# Interface mutations in a three-helix minibinder against a glyoxalase-fold target

An exposed methionine stands out at this site. It sits in a loop of the target, a glyoxalase/fosfomycin resistance/dioxygenase domain-containing protein, with a glutamate close by and a proline and an aspartate a little further along the chain. No laboratory measurement is used here: the structures and the effects on binding are all computational predictions.

Target sequence: MGFSLFINFDGDCRQAVDFYAHAFDSEVQGLMTFSEMPPDPTYVVSEEDRDKVMYCSMMIGGTNVMFSYVPSGMPFTRGNSISPVVSMKKDADVSRAFDRLKAGGTVDMELQTTFWSPLYGMVTDRFGVSWQLMIDE

Starting design, a 65-residue minibinder: SRMKKRILQEAHETAKGLLGSKEEQEEAMKRFKEFVSKLDEQDAQAALGQMYIFFRMFDFKRKQQ

The two are predicted to dock like this:
Amino acid sequence: MGFSLFINFDGDCRQAVDFYAHAFDSEVQGLMTFSEMPPDPTYVVSEEDRDKVMYCSMMIGGTNVMFSYVPSGMPFTRGNSISPVVSMKKDADVSRAFDRLKAGGTVDMELQTTFWSPLYGMVTDRFGVSWQLMIDE
Amino acid sequence: SRMKKRILQEAHETAKGLLGSKEEQEEAMKRFKEFVSKLDEQDAQAALGQMYIFFRMFDFKRKQQ
Repeated sequence: MGFSLFINFDGDCRQAVDFYAHAFDSEVQGLMTFSEMPPDPTYVVSEEDRDKVMYCSMMIGGTNVMFSYVPSGMPFTRGNSISPVVSMKKDADVSRAFDRLKAGGTVDMELQTTFWSPLYGMVTDRFGVSWQLMIDE
Repeated sequence: SRMKKRILQEAHETAKGLLGSKEEQEEAMKRFKEFVSKLDEQDAQAALGQMYIFFRMFDFKRKQQ
């Protein structure tokens, strides 16, 4: 039993997934595209959506995080009420992930020593996802 | 892979059943539980995730009619 996270995208899911795999030195797993959907007379997959990510996952900070593209025409809103926190053992791993995540994004708090972690920072990436990264003592 | 195709098929059938009658929902849940119980953790998560994706898509489409 555990916790997991399902992060949805409305256009850039393939780009986001490749970005996170690079940022966290992880590998995309279980990739399923809309072209692989079983035939269904009630739902026609548009040509635009055929190659888009229907499901995939990757390990981030010891957790299997899931990703999905929200099909054309379905409602999508990205808010600010959820911010993933990733804890890692090595300074180099935290710094590398932070530097990669901040590319094209906004640094909300530079990596620094705090009373709760020797190395902690906050970044909102180019896709609008807000991350906290820290050393796990 | 063969397992990926099975996951897609079972998830699709389950999502369609969950949008049906009470009896169809109960049957879909029984079948899906039995299928998922045979999977390792990663494949089980994929099956549940994919079933949720199909359910969301089909429920939305139904409500647009």

The methionine is target Met32, and its neighbors are Glu36, Pro38 and Asp40. Binder helix 1 runs along this stretch. Binder helix 3 covers a greasier surface that includes target Phe6, Tyr43, Met54 and Tyr55, and reaches the loop from Pro71 to Pro75. Helix 2 faces away. The starting design is the first baseline, and each variant is compared with the baseline of the moment.

## Histidine 12 to serine, glutamine 50 to arginine, phenylalanine 54 to isoleucine, phenylalanine 60 to tyrosine

Together, these four mutations are predicted to be damaging, and the baseline stays. In the baseline, binder His12 touches target Pro38 and hydrogen-bonds to Asp40, Gln50 lies on Met32 and Met54, Phe54 covers Met37, Pro38 and Met54, and Phe60 rests on Gly73, Met74 and Pro75. The variant has no reliably modelled placement, so its new contacts cannot be read. One possible reason is the charge that arginine 50 brings to a spot lined by methionines.

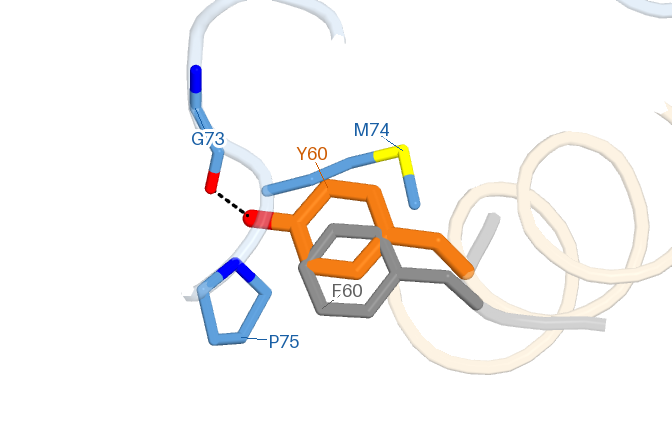
Binder phenylalanine 60 to tyrosine, with the old side chain in gray, the new one in orange and target Gly73, Met74 and Pro75 in blue. Each close-up shows one of several predicted models, with close polar atoms joined by dashes; the text goes by what most predictions agree on, which may be fewer bonds.

## Leucine 8 to asparagine

The mutation of leucine 8 to asparagine is predicted to be tolerated, with no clear change, and is not carried forward. Binder Leu8, on helix 1, touches target Met32, Glu36 and Pro38; asparagine keeps only Met32. Nearby, binder Lys4 loses its salt bridge with Glu36 but gains contact with Gly30. The retained contact with Met32 may help explain why so little changes.

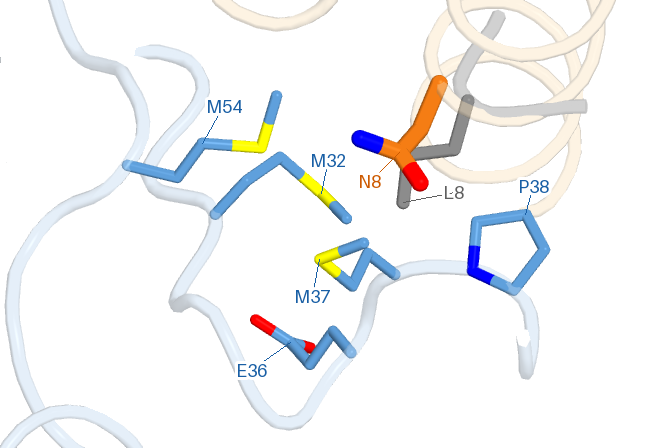
Binder leucine 8 to asparagine, shown near target Met32, Glu36, Met37, Pro38 and Met54.

## Alanine 46 to leucine, glycine 49 to proline, glutamine 50 to glutamate, arginine 56 to glutamine

This helix 3 variant is predicted to be damaging, so the baseline is unchanged. Before mutation, binder Ala46 sits against target Tyr55, Gly49 only grazes Phe6 and Tyr55, Gln50 covers Met32 and Met54, and Arg56 hydrogen-bonds to Ser68 while lying on Met74. The model does not settle on a dependable pose afterward. Proline commonly disrupts a helix when placed within it, which makes position 49 a plausible, though unproven, source of the trouble.

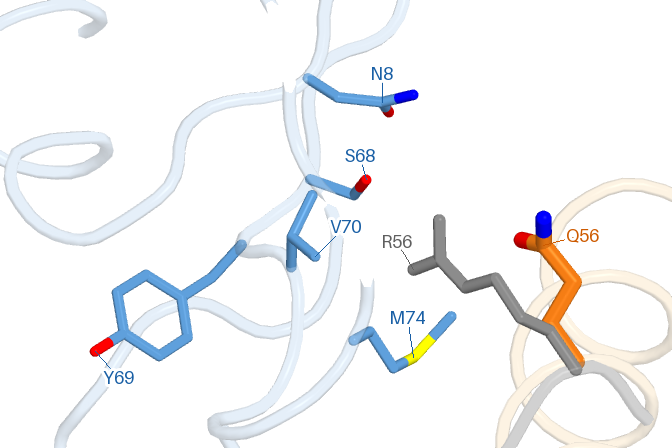
Binder arginine 56 to glutamine, shown with target Asn8, Ser68, Tyr69, Val70 and Met74.

## Leucine 8 to tyrosine, methionine 57 to tryptophan, phenylalanine 58 to valine, phenylalanine 60 to leucine

The combination is predicted to be damaging and is set aside. In the baseline, binder Met57 nestles among target Phe34, Met37, Tyr43 and Pro71, while Phe58 covers Met37, Asp40 and Tyr43. Leu8 and Phe60 hold the contacts described above. With no trustworthy pose, the mutations cannot be separated, but the swaps at 57 and 58 change side-chain size in opposite directions, which may upset the fit around Tyr43.

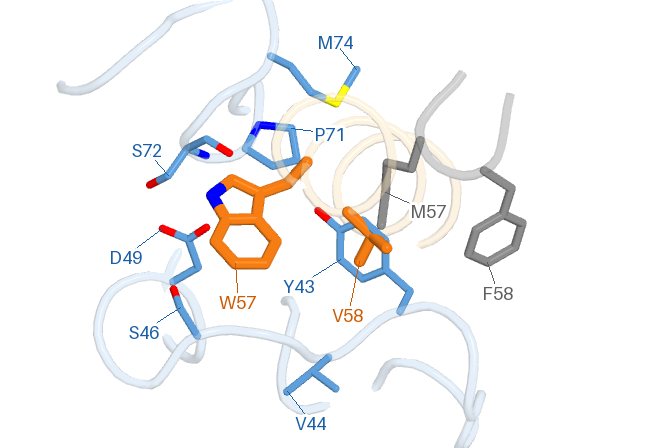
Binder methionine 57 to tryptophan and phenylalanine 58 to valine, laid onto the earlier design's pose beside target Tyr43, Val44, Ser46, Asp49, Pro71, Ser72 and Met74.

## Lysine 4 to arginine, glycine 49 to valine, glutamine 50 to valine, phenylalanine 54 to tyrosine

This variant is predicted to be strongly advantageous; all four mutations enter the new baseline. Binder Arg4 repeats the contacts of Lys4: Met32, the backbone of Leu31 and a salt bridge with Glu36. Val49 now touches target Phe6, Tyr55 and Met66, where glycine had no side chain to offer. Val50 exchanges Met32 for Tyr55 and keeps Met54; Tyr54 keeps Met37 and Met54 but gives up Pro38. The added nonpolar surface at 49 and 50 probably suits this greasy patch, although no single mutation can be credited.

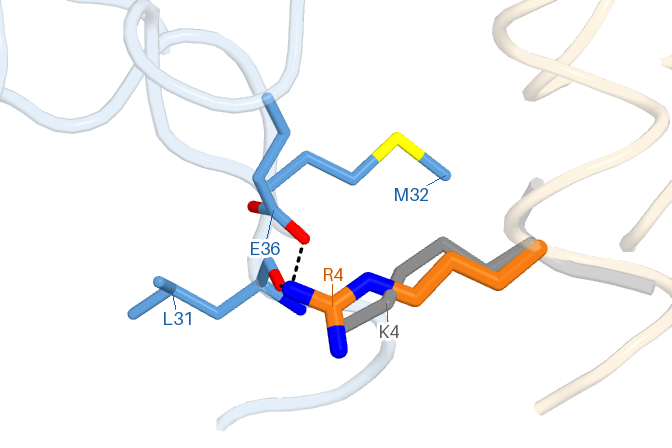
Binder lysine 4 to arginine, shown with target Leu31, Met32 and Glu36.

## Arginine 4 to asparagine, histidine 12 to tyrosine, tyrosine 52 to isoleucine, phenylalanine 58 to tyrosine

Predicted to be damaging, this set leaves the baseline as it is. Asparagine 4 keeps Met32 and the Leu31 backbone hydrogen bond but loses the salt bridge with target Glu36. Tyrosine 12 still reaches Pro38 and Asp40, though not Met37. Isoleucine 52 no longer touches Phe6, and neighboring binder Ile53 lets go of it too. Tyrosine 58 gains a hydrogen bond to Asp40 but leaves Met37. With gains and losses mixed, the contacts do not single out a cause.

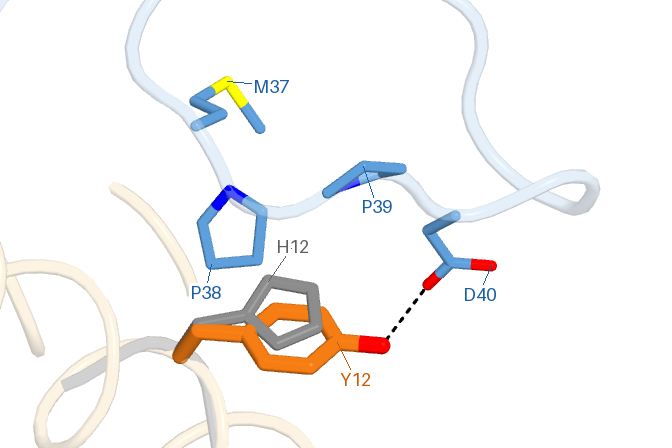
Binder histidine 12 to tyrosine, shown with target Met37, Pro38, Pro39 and Asp40.

## Lysine 61 to leucine

Mutating lysine 61 to leucine is predicted to be damaging, and the lysine stays. Near the end of helix 3, binder Lys61 lies on target Tyr43 and hydrogen-bonds to the backbone of Thr42. Leucine keeps the contact with Tyr43 but has no polar group in its side chain to make the hydrogen bond. Because this mutation is tested alone, the predicted loss belongs to it, and the missing hydrogen bond is the likely reason.

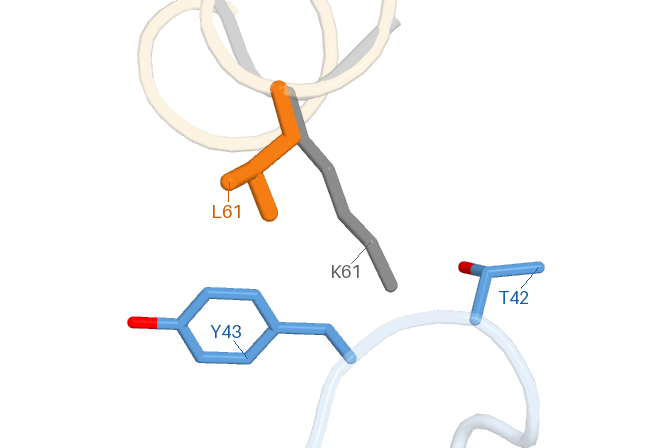
Binder lysine 61 to leucine, shown with target Thr42 and Tyr43.

## Glutamate 27 to lysine

The charge reversal from glutamate 27 to lysine is predicted to be tolerated, with about the same result; it is not adopted. This residue is on binder helix 2 and has no lasting contact with the target before or after mutation. Its distance from the interface probably explains the small effect.

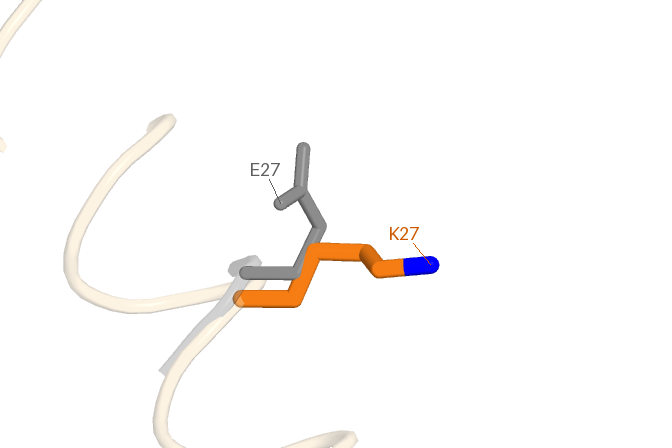
Binder glutamate 27 to lysine, with no target residue close enough to be drawn.

## Histidine 12 to phenylalanine, glutamate 41 to aspartate, isoleucine 53 to proline, phenylalanine 60 to glutamate

The predicted effect is severely damaging, and the baseline holds. There, binder His12 touches target Met37 and Pro38 and hydrogen-bonds to Asp40, Ile53 lies against Phe6 and Met54, and Phe60 covers the Gly73 to Pro75 loop. Glu41 has only a fleeting contact with Met1. No dependable arrangement emerges for the variant. Proline inside helix 3 is a reasonable suspect, but the other mutations are not ruled out.

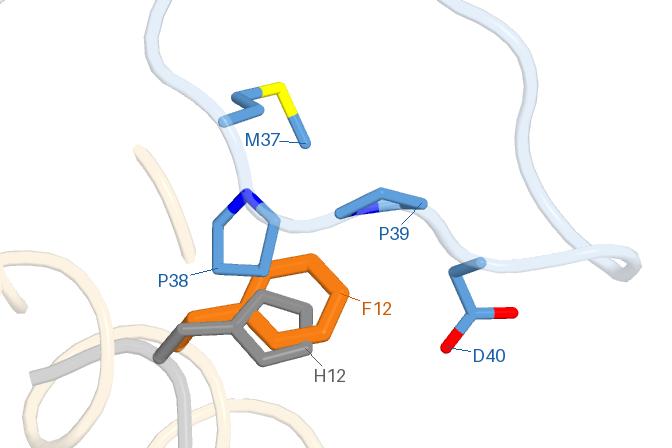
Binder histidine 12 to phenylalanine, shown with target Met37, Pro38, Pro39 and Asp40.

## Arginine 4 to glycine, lysine 16 to isoleucine, alanine 46 to valine, phenylalanine 60 to leucine

This combination is predicted to be severely damaging and is dropped. Binder Lys16, toward the far end of helix 1, forms a salt bridge with target Asp40 and a hydrogen bond to Thr42 in the baseline. Isoleucine can make neither, which may contribute to the loss. Arg4, Ala46 and Phe60 also change, and the variant's position on the target is too uncertain to apportion the effect.

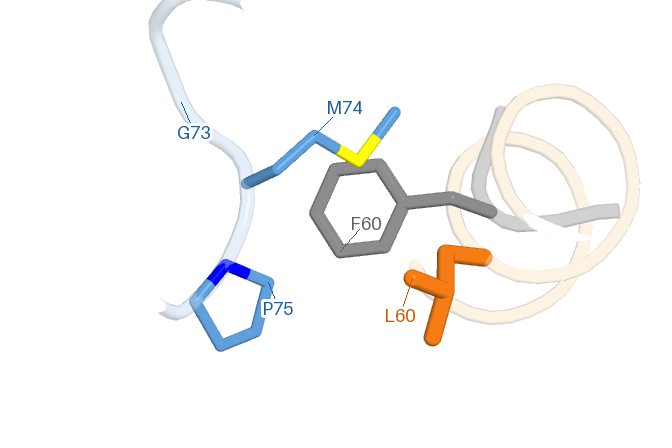
Binder phenylalanine 60 to leucine, shown with target Gly73, Met74 and Pro75.

## Leucine 8 to isoleucine, glutamate 41 to aspartate, glutamine 42 to methionine, tyrosine 54 to lysine

Again the prediction is severely damaging, with the baseline retained. Leu8 touches target Met32, Gln42 hydrogen-bonds to Gln29, and Tyr54 covers Met37 and Met54. The modelled pose of the variant is unreliable. Lysine 54 would put a charge where an aromatic ring meets two methionines, a plausible mismatch that this combination cannot confirm.

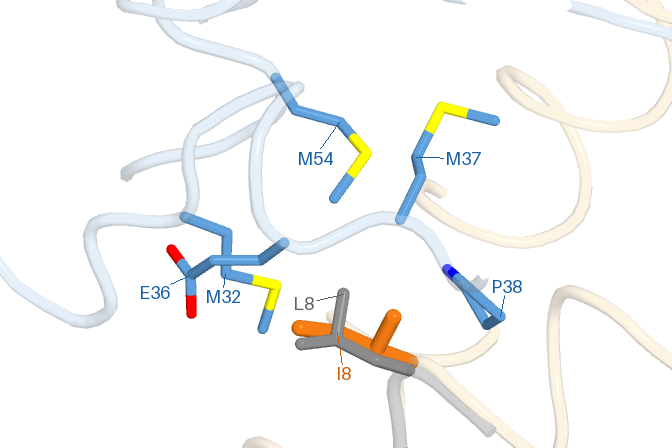
Binder leucine 8 to isoleucine, shown near target Met32, Glu36, Met37, Pro38 and Met54.

## Arginine 2 to lysine, glutamate 34 to lysine, glutamine 42 to leucine, phenylalanine 55 to tyrosine

As a group, these mutations are predicted to be advantageous, and all four join the baseline. Only position 42 meets the target steadily: leucine gives up the hydrogen bond to target Gln29 and touches Asn64 instead. Positions 2, 34 and 55 have no steady contact before or after, and binder Tyr52 loses its touch on Phe6. The contacts do not explain the gain, and it cannot be assigned to one mutation.

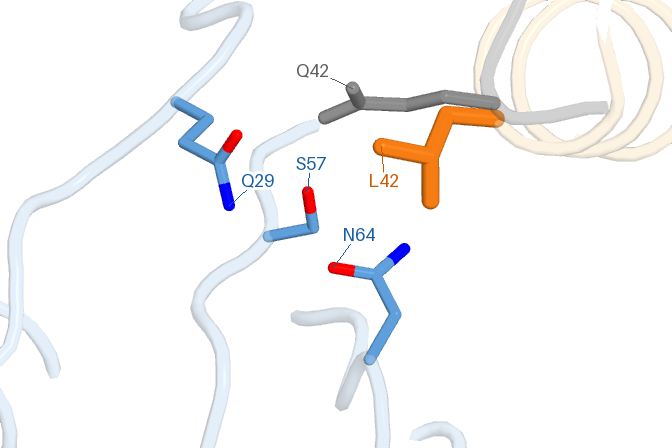
Binder glutamine 42 to leucine, shown with target Gln29, Ser57 and Asn64.

## Arginine 4 to lysine, glutamate 41 to aspartate, phenylalanine 58 to leucine, phenylalanine 60 to alanine

Predicted to be damaging, the variant does not replace the baseline. Lysine 4 preserves every contact of the arginine, and position 41 has no steady contact either way. Leucine 58 keeps target Tyr43 but loses Met37, and alanine 60 is left with a faint touch on Met74. Elsewhere, binder Lys16 loses Asp40 and Thr42, and Lys61 loses its hydrogen bond to the Thr42 backbone. The smaller side chains at 58 and 60 probably cover less of the target.

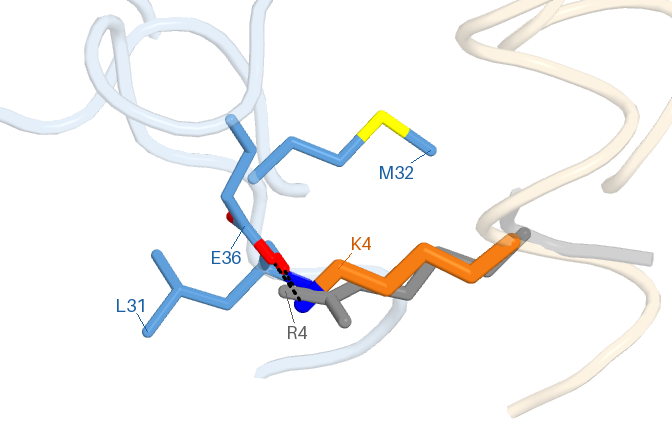
Binder arginine 4 to lysine, shown with target Leu31, Met32 and Glu36.

## Glutamine 9 to arginine, valine 50 to phenylalanine, methionine 57 to phenylalanine, phenylalanine 60 to tyrosine

This set is predicted to be severely damaging, and none of it is kept. In the baseline, Gln9 brushes target Pro38, Val50 touches Met54 and Tyr55, and Met57 sits among Phe34, Tyr43 and Pro71. The model offers no firm pose for comparison. Phenylalanine is much bulkier than valine, so crowding at position 50 is one possibility among several.

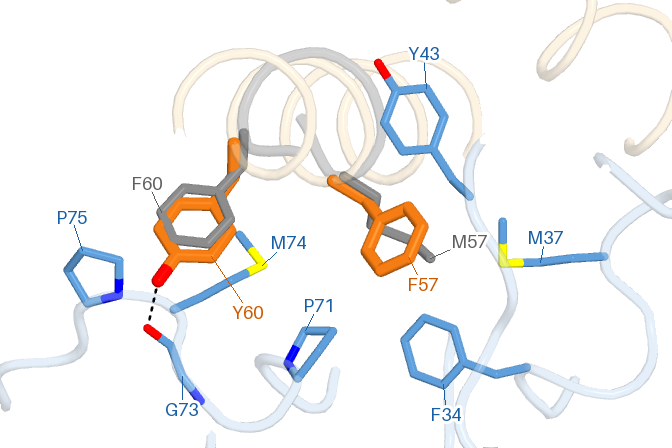
Binder methionine 57 to phenylalanine and phenylalanine 60 to tyrosine, shown with target Phe34, Met37, Tyr43, Pro71, Gly73, Met74 and Pro75.

## Leucine 42 to arginine, alanine 46 to serine, valine 49 to arginine, lysine 61 to arginine

The four mutations are jointly predicted to be damaging, leaving the baseline in place. Arginine 42 trades target Asn64 for hydrogen bonds to Gln29 and Ser57. Serine 46 has a weaker touch on Tyr55, while arginine 49 still reaches Phe6, Tyr55 and Met66. Arginine 61 stays on Tyr43 but loses the Thr42 backbone hydrogen bond, and binder Leu8 leaves Met32. Placing a charge at 49, amid mostly nonpolar neighbors, may be part of the cost.

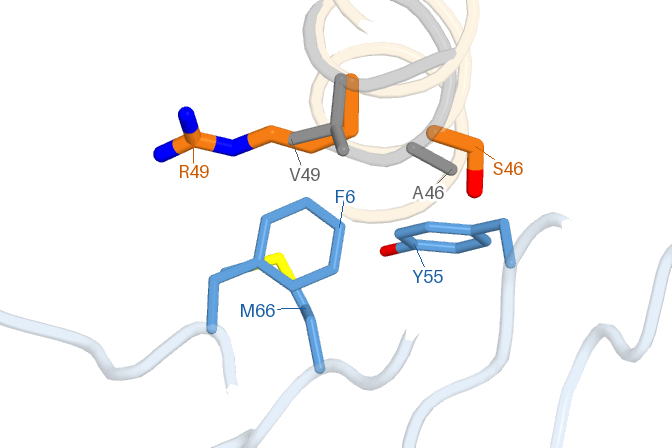
Binder valine 49 to arginine and alanine 46 to serine, shown with target Phe6, Tyr55 and Met66.

## Leucine 8 to asparagine, on the current baseline

Here the mutation of leucine 8 to asparagine is predicted to be advantageous, and asparagine enters the baseline. It keeps contact with target Met32 and adds a hydrogen bond to the backbone of Glu36, which leucine's side chain cannot make. Binder Arg4 also gains Gly30 and keeps its salt bridge with Glu36, whereas the same mutation in the starting design cost Lys4 that bridge. The new hydrogen bond is a likely contributor.

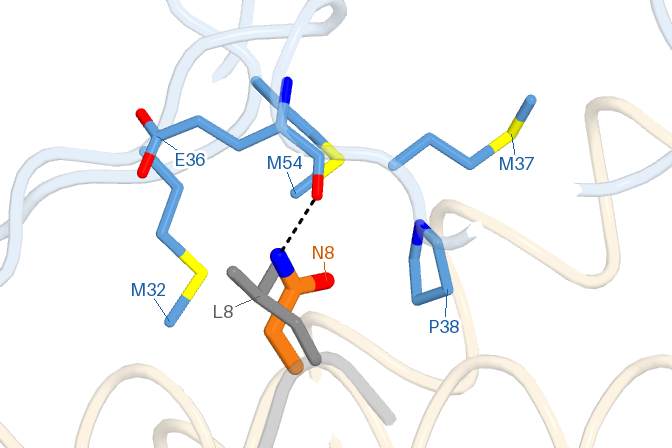
Binder leucine 8 to asparagine in the later baseline, shown near target Met32, Glu36, Met37, Pro38 and Met54.

## Arginine 4 to threonine

The mutation of arginine 4 to threonine is predicted to be tolerated, with no clear gain or loss, so arginine remains. Threonine still touches target Gly30 and Met32 but loses both the hydrogen bond to the Leu31 backbone and the salt bridge with Glu36. Binder Ile7 gains contact with Met32. The preserved contact around Met32 may offset the lost polar interactions.

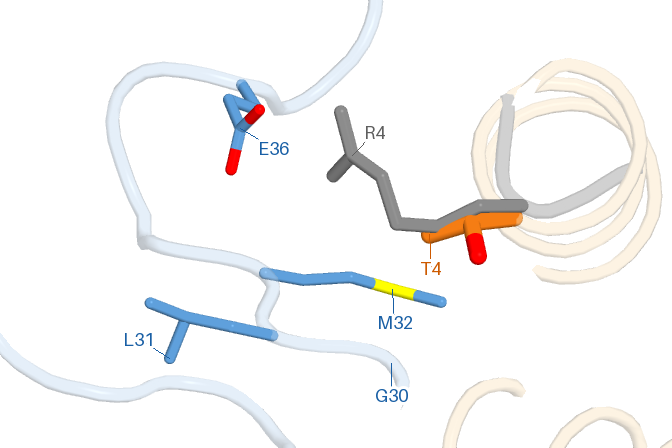
Binder arginine 4 to threonine, shown with target Gly30, Leu31, Met32 and Glu36.

## Final sequence

The best design overall is the baseline with asparagine 8 and arginine 4, predicted to be far better than the start. It also carries lysine 2, lysine 34, leucine 42, valine 49, valine 50, tyrosine 54 and tyrosine 55.

Final design: SKMRKRINQEAHETAKGLLGSKEEQEEAMKRFKKFVSKLDELDAQAALVVMYIYYRMFDFKRKQQ

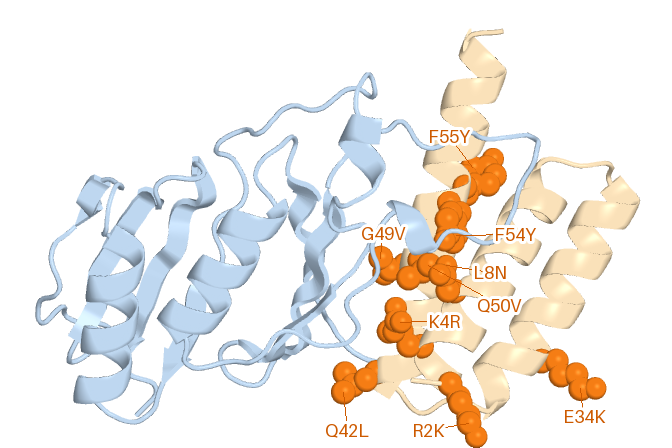
The whole final complex, with the target in pale blue, the binder in pale orange and the side chains that differ from the start as orange spheres.

## What this target wants from a binder

The predictions favor two helices with different jobs. Helix 1 works best with polar side chains that also reach nonpolar neighbors. Asparagine 8 is the clearest case: it touches target Met32 and hydrogen-bonds to the Glu36 backbone, and its benefit appears only in the later baseline. His12 and Lys16 serve Asp40, and every variant that changes either is predicted to be worse, though always alongside other mutations. Arginine 4 makes a salt bridge with Glu36, yet threonine is tolerated there, so that charge looks helpful at most.

Helix 3 wants a mainly nonpolar face. Valines at 49 and 50 and tyrosine at 54 arrive together in the largest predicted gain, facing Phe6, Met37, Met54 and Tyr55. Met57, Phe58 and Phe60 cover Tyr43 and the Pro71 to Pro75 loop; no replacement tried at these positions appears in an improved design, but none is tested alone. Lys61 has firmer support: leucine by itself is predicted to be damaging, which favors a side chain that both touches Tyr43 and hydrogen-bonds to the Thr42 backbone.

The predictions advise against proline within helix 3, charges at 49, 50 or 54, and a bulky ring at 50, with the caution that each was tried only in combination. Positions away from the target, such as 27, leave more freedom.